The target was the minor tail protein from Mclasvirinae, possibly a single domain of it.

Target sequence: MSAQLSVLVEFKDGKPTLAINGVSRSYTRKGSAVNYASDIEQNVKRRNAWNIGRGYHSLVEPEPDIRVLTLTIPDDGPVGDGIWPELVPEVAVEWS

Starting minibinder sequence: LWRRVSRKLRARGVSPIGQLILVYEFMVKKALREGVPSAAEIARRLREEPPDLEEFERLYFPQ

This is the structural model for those sequences.
Amino acid sequence: MSAQLSVLVEFKDGKPTLAINGVSRSYTRKGSAVNYASDIEQNVKRRNAWNIGRGYHSLVEPEPDIRVLTLTIPDDGPVGDGIWPELVPEVAVEWS
Amino acid sequence: LWRRVSRKLRARGVSPIGQLILVYEFMVKKALREGVPSAAEIARRLREEPPDLEEFERLYFPQ
């Protein structure tokens, strides 16, 4: 049995940022994080398509680079009483 | 220090796995704010570096 933590990260100029529309977002379900990222990307695509169709090319914005970092944490690992675990659970970290 | 922080989290109803999640979230977000984009380096930090629990306590249990 394992637990998940997914953190939404926007890359600007190759650097990670945690604020997306002014809010740092984390989810305990990877699907929720992926859906939120997809919604933001689709909204930008729709706005850009509308501006292109109207001839407002100067208002077209680059699509945001939103990535999801997911941690998988074994919940059967030791959680030390009084000391941060000397045997840290094997945690997997992946970009998706 | 962890015992104090863990006790505070438990008093808020946070399960043992939830406590790990919160501290790992803190560590991951700190690494990302420092500009670390590598999943491998973040995983290394989570395994090998002690969390700054004084900073964690200040952020999650402000005075």

All structures and outcomes described here were computed, not measured in an experiment.

The first variant combined G35F and A39E and was predicted to destabilize the complex relative to the starting design. Binder loop residue 35 only grazed target Pro16, whether as glycine or phenylalanine. In the third helix, Ala39 had rested on target Val93, whereas Glu39 lay against Glu94 and Trp95 and hydrogen-bonded to the Trp95 backbone. Meanwhile, binder Leu32 lost target Val9, and binder Pro37 lost both its packing on Phe11 and its backbone hydrogen bond to Trp95. These losses may have outweighed the new contacts, although neither mutation could be blamed alone. The starting design remained the incumbent.

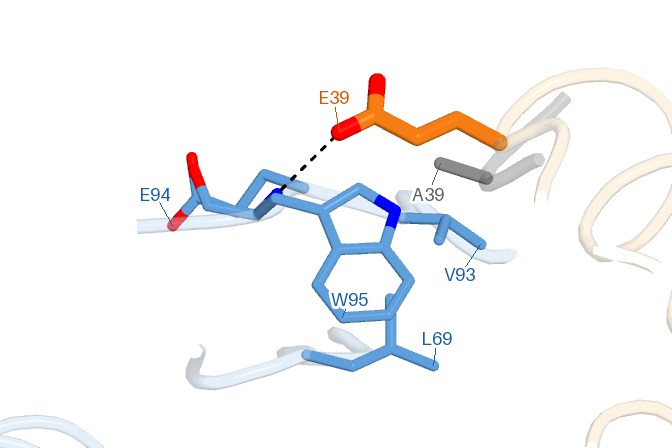
A39E is shown near target Val93, Glu94 and Trp95, with the old side chain in gray, the new one in orange and target residues in blue. In every panel, a dashed line is a polar contact in that particular model; the discussion ignores those that don't recur across predictions.

P37V, in the loop after the binder's second helix, was computed to be favorable. Proline had packed against target Phe11 and made a backbone hydrogen bond to Trp95. Valine preserved both interactions and also reached target Pro16, while binder Arg47 gained contact with target Val88. The branched, nonpolar side chain probably fitted this hydrophobic patch more fully than the proline ring. This variant became the incumbent.

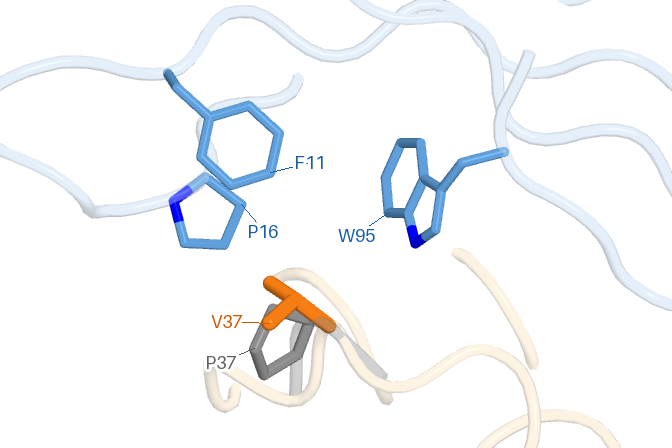
P37V is shown with target Phe11, Pro16 and Trp95.

With P16R, Y24H and A39P together, the modelled interaction got stronger. In the binder's second helix, Pro16 had simply packed on target Val79. Arg16 kept that contact, formed a salt bridge with Asp75 and hydrogen-bonded to the backbone of Asp75 and Val79, a natural pairing of a positive side chain with an acidic loop. His24 retained the tyrosine's packing on target Ile73 and Trp84 but not on Val91. Pro39, near the start of the third helix where proline is readily accommodated, added target Trp95 to the Val93 contact made by alanine.

Elsewhere, binder Ile21, Lys29 and Val37 gained target Ala3, Val7 and Trp95, respectively, and binder Arg47 lost Val88. The benefit could not be assigned to any one mutation, and all three were carried forward in the new incumbent.

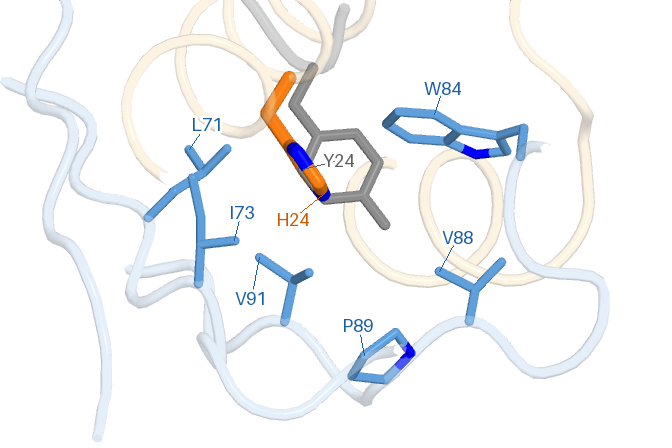
Y24H is shown with target Leu71, Ile73, Trp84 and Val91.

The pair L32K and I42V was predicted to be severely damaging. In the incumbent, binder Leu32 sat among target Val9, Leu18, Leu69 and Trp95, and binder Ile42 lay against Val93. The variant could not be placed reliably on the target, so its contacts were unknown. Burying a lysine charge in such a nonpolar pocket would be expected to be costly, but shortening residue 42 may also have contributed. Neither mutation was kept.

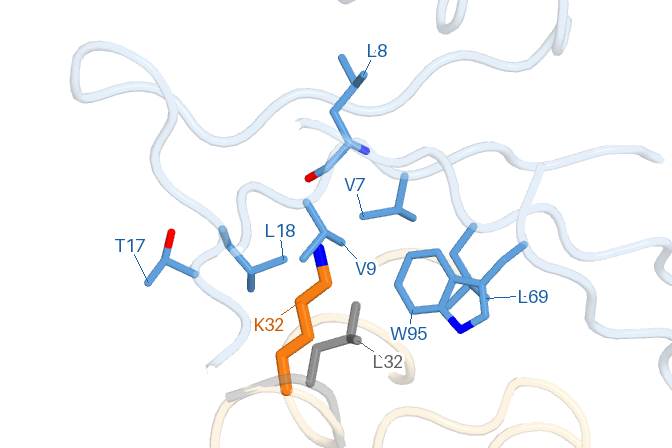
L32K is shown near target Val9, Leu18, Leu69 and Trp95, with the variant laid onto the incumbent's pose.

Combining R16L, I21R and E25T in the binder's second helix made the modelled interaction much weaker. Leu16 still packed on target Val79 but lacked the arginine's salt bridge and hydrogen bonds. Arg21 gave up the isoleucine's packing on target Ala3 and Leu5, instead touching Thr28 and hydrogen-bonding to the Gln4 backbone. Glu25 had packed on target Leu5 and hydrogen-bonded to Ser26, and the shorter threonine scarcely reached either. Binder Lys29 also lost its Val7 contact and its hydrogen bond to Ser26, and binder Leu32 lost Val9. The helix appeared to have loosened along much of its length, and the incumbent was retained.

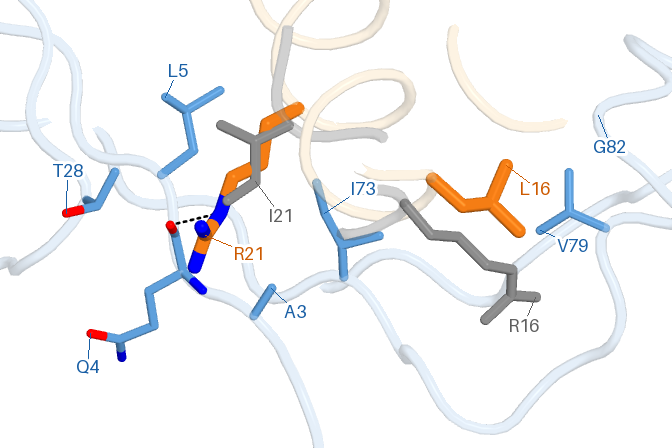
I21R and R16L are shown with target Ala3, Gln4, Leu5, Thr28 and Val79.

W2I, in the binder's first helix, was predicted to be tolerated, with no clear gain. Tryptophan had packed on target Gly82, Ile83 and Trp84, and isoleucine kept Gly82 and Ile83. A smaller hydrophobic group thus seemed sufficient against this target loop, perhaps because other binder residues still covered Trp84. The incumbent kept Trp2.

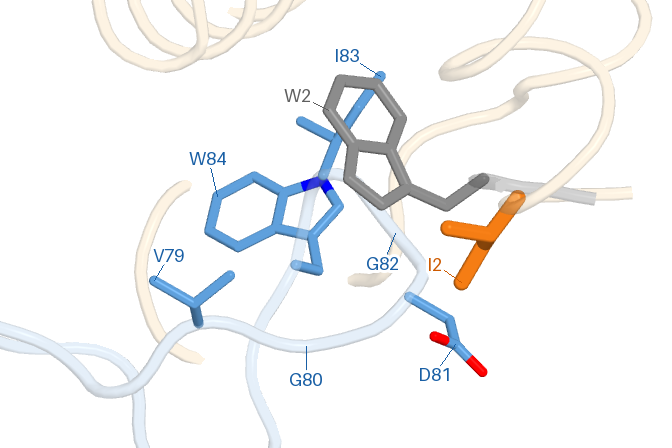
W2I is shown with target Gly82, Ile83 and Trp84.

M27A left the modelled interaction essentially unchanged. Met27, in the binder's second helix, had only brushed target Trp84, and alanine made no persistent contact. Binder Trp2 also lost its packing on target Ile83. The methionine apparently contributed little to the interface, but removing it offered no advantage and the mutation was not adopted.

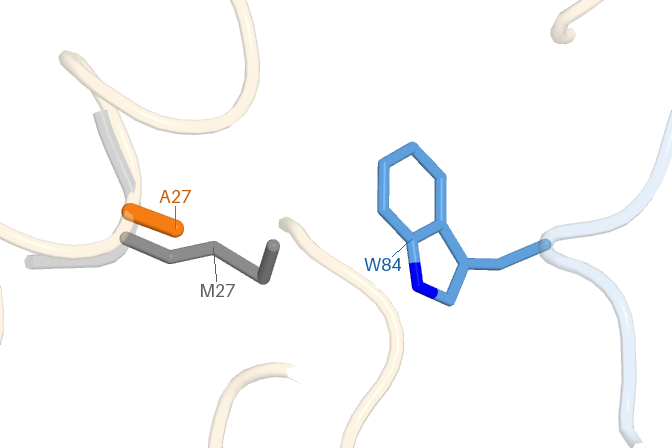
M27A is shown beside target Trp84.

I21G was computed to be unfavorable. Binder Ile21 had packed on Ala3 and Leu5 in the target's N-terminal strand, whereas glycine made only glancing contact with Leu5 and Ile73. Binder Lys29 lost target Val7 as well. Removing the side chain probably left a nonpolar surface uncovered, and glycine's low helix propensity may have added to the cost. Ile21 was retained.

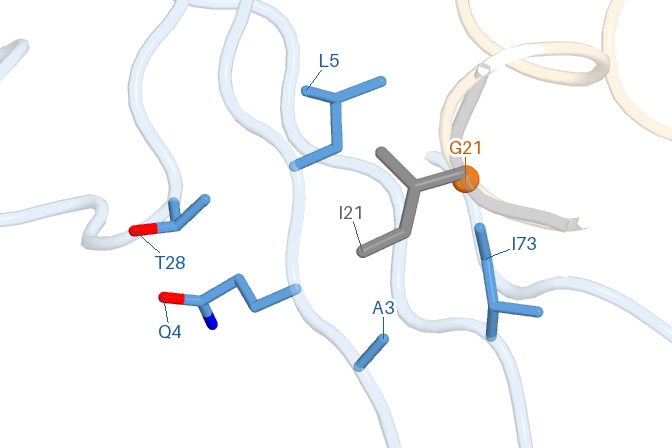
I21G is shown with target Ala3, Leu5 and Ile73.

A variant carrying R16Q, E25M and I42V was predicted to destabilize the complex substantially. Binder Gln16 lost the arginine's polar interactions with the Asp75 loop and only skimmed target Val79 and Gly80. Met25 kept the packing on target Leu5 but lost the glutamate's hydrogen bond to Ser26. Val42, like isoleucine, contacted target Val93. Binder Pro39 gained target Glu94, while binder Leu32 and Arg33 lost Trp95 and Leu18, respectively. Weakening several separate sites at once may explain the size of the effect, but the individual contributions were unresolved. The incumbent stood.

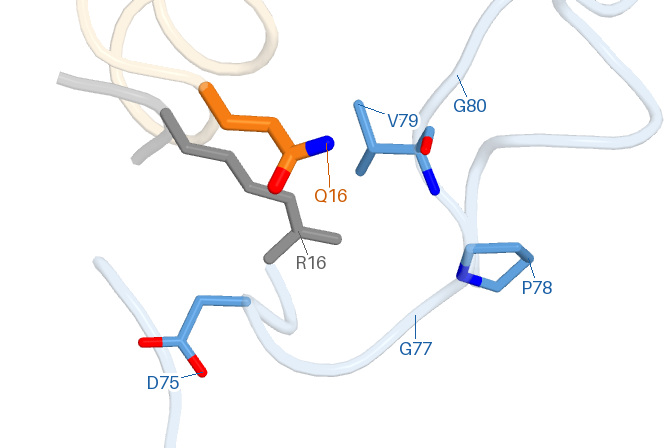
R16Q is shown with target Asp75, Val79 and Gly80.

Together, P51A and Y60F were computed to be neutral. Binder loop residue Pro51 had packed on target Trp84, and alanine did not. Residue 60, in the fourth helix, had no lasting target contact as either tyrosine or phenylalanine. Binder Leu53 now packed on Trp84 and the backbone of binder Leu46 hydrogen-bonded to it, while binder Trp2 lost Gly82 and Ile21 lost Leu5. The new contacts around Trp84 may have offset the losses. Neither mutation was carried forward.

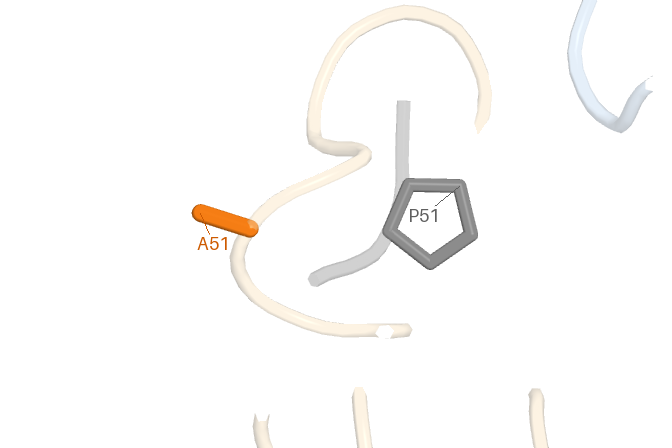
P51A is shown with the old binder laid onto the new pose and no target residue close enough to draw.

R16Y was predicted to be tolerated, leaving the variant about level with the incumbent. Binder Tyr16 packed on target Val79 but made neither the salt bridge with Asp75 nor the hydrogen bonds to the target backbone. Those polar interactions therefore seemed dispensable, at least when an aromatic ring took the arginine's place. This also cautioned against blaming the earlier R16L and R16Q outcomes on the missing salt bridge alone. Arg16 stayed.

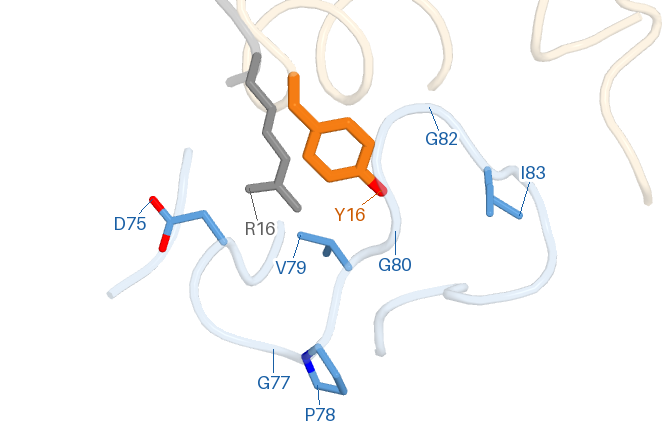
R16Y is shown with target Asp75, Val79 and Gly80.

Introducing L1Q and M27R was predicted to be advantageous. The binder's N-terminal residue made no stable target contact as leucine or glutamine, and Arg27, like methionine, lay only at the fringe of target Trp84. Binder Ile21 lost target Leu5, and binder Leu46 lost Leu71. The contacts did not explain the improvement. Both mutations replaced peripheral hydrophobic residues with polar ones, which may have suited solvent-exposed positions. The pair was carried forward in the new incumbent.

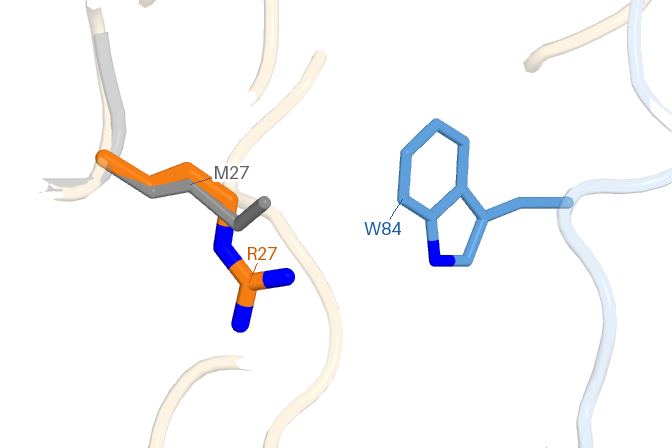
M27R is shown beside target Trp84.

V14I with A43K had no appreciable effect on the modelled interaction. Binder loop residue 14 stayed clear of the target with either side chain. In the third helix, Ala43 had been in marginal contact with target Val91 and Val93, and lysine packed on Val93, presumably through the nonpolar part of its side chain. The added contact brought no evident benefit, and the incumbent was unchanged.

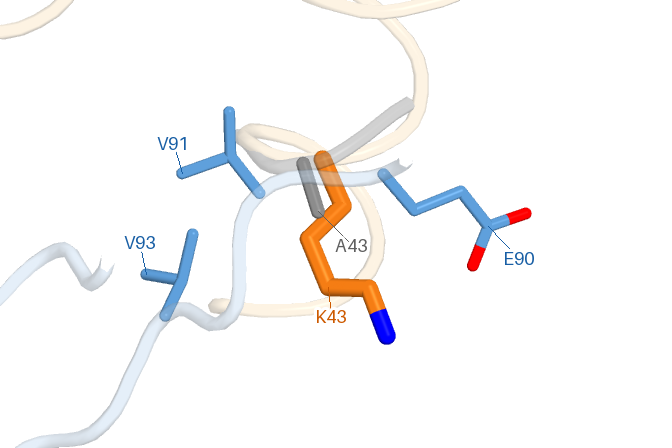
A43K, from the variant with V14I, is shown near target Glu90, Val91 and Val93.

Pairing L22I with A43K was computed to be neither favorable nor unfavorable. Residue 22, in the binder's second helix, did not engage the target as leucine or isoleucine, and binder Lys43 again lay on target Val93. A conservative exchange away from the interface apparently mattered little in this combination. Neither mutation was adopted.

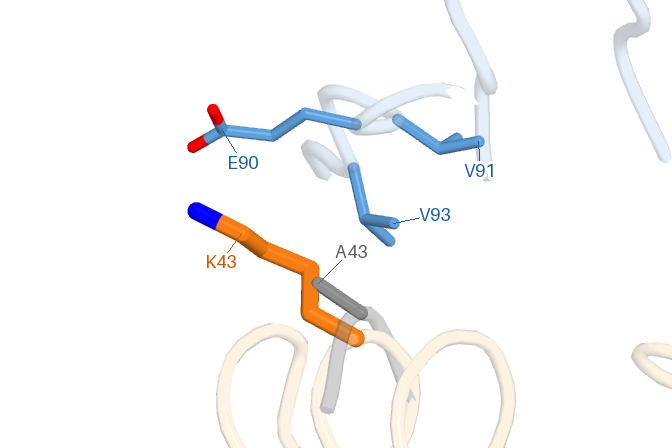
A43K, from the variant with L22I, is shown near target Glu90, Val91 and Val93.

L32V was predicted to be tolerated without improving on the incumbent. The shorter binder side chain kept target Val9 and Leu18 but no longer reached Leu69 or Trp95, and binder Glu25 gained packing on target Ser26. Set beside the variant containing L32K, this suggested that nonpolar character may matter more here than filling the whole pocket. Leu32 was kept.

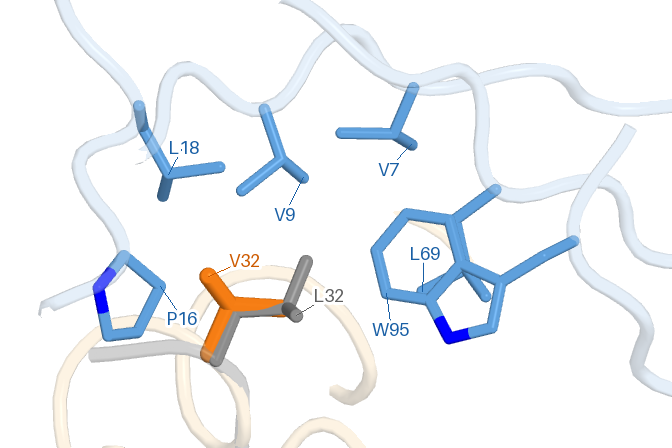
L32V is shown with target Val9, Leu18, Leu69 and Trp95.

On its own, A43K left the predicted stability of the complex about the same. Binder Lys43 once more turned the alanine's marginal contacts into packing on target Val93, and binder Arg3 gained packing and a hydrogen bond to the backbone at target Asp81. No salt bridge formed with nearby target Glu90. Position 43 thus appeared to be a permissive edge site, and the incumbent kept alanine.

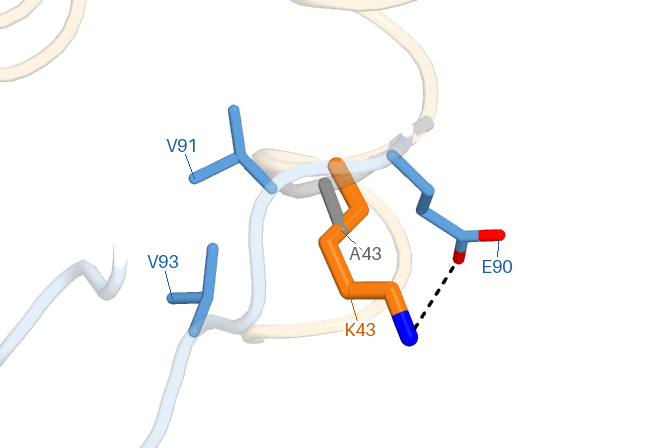
A43K alone is shown near target Glu90, Val91 and Val93.

L46W was computed to be strongly unfavorable. Leu46, in the binder's third helix, had packed on target Val91. Tryptophan kept that contact, added Trp84 and Val88, and hydrogen-bonded to the backbone of target Pro89. These gains did not account for the outcome. One possibility was that the bulky indole strained the fit against this target loop. The mutation was discarded.

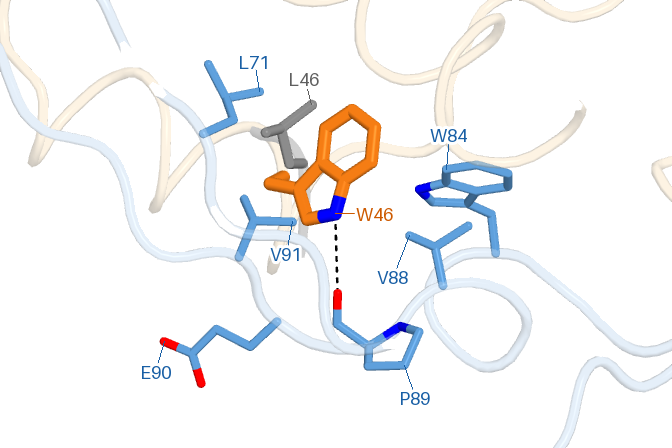
L46W is shown with target Trp84, Val88, Pro89 and Val91.

The best design overall carried L1Q, P16R, Y24H, M27R, P37V and A39P. Its interface was modelled with confidence, and it was predicted to bind much more favorably than the starting design.

Final sequence: QWRRVSRKLRARGVSRIGQLILVHEFRVKKALREGVVSPAEIARRLREEPPDLEEFERLYFPQ

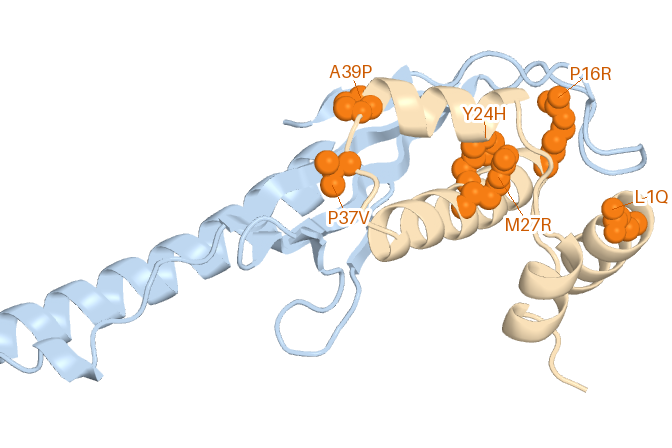
The whole final complex is shown with the target in pale blue, the binder in pale orange and side chains that differ from the start as orange spheres.

Overall, the predictions favored a binder that laid nonpolar side chains across the target's hydrophobic strands and around Trp84. The second helix carried most of the final interface, with Ile17 and Ile21 on target Ala3, Leu20, Val23 and His24 on Trp84, Val28 on Leu71, and Leu32 in the pocket beside Val9 and Leu18. Position 21 appeared to need a hydrophobic side chain, and position 32 accepted leucine or valine. Valine was preferred to proline at position 37, against target Phe11, Pro16 and Trp95. Binder Pro39, Ile42 and Leu46 covered target Trp95, Val93 and Val91, respectively.

Polar contacts bordered this core. Binder Glu25 hydrogen-bonded to target Ser26, Lys29 hydrogen-bonded to Ser24 and Ser26, and Arg10 and Arg16 formed salt bridges with Asp81 and Asp75, although tyrosine served about as well at position 16. Polar residues at peripheral positions 1 and 27 were favored as a pair. The predictions argued against glycine at position 21 and tryptophan at position 46. Less certainly, because these mutations appeared only in combinations, they also argued against a charge at position 21 or 32, replacing Glu25, shortening Ile42, and pairing Phe35 with Glu39.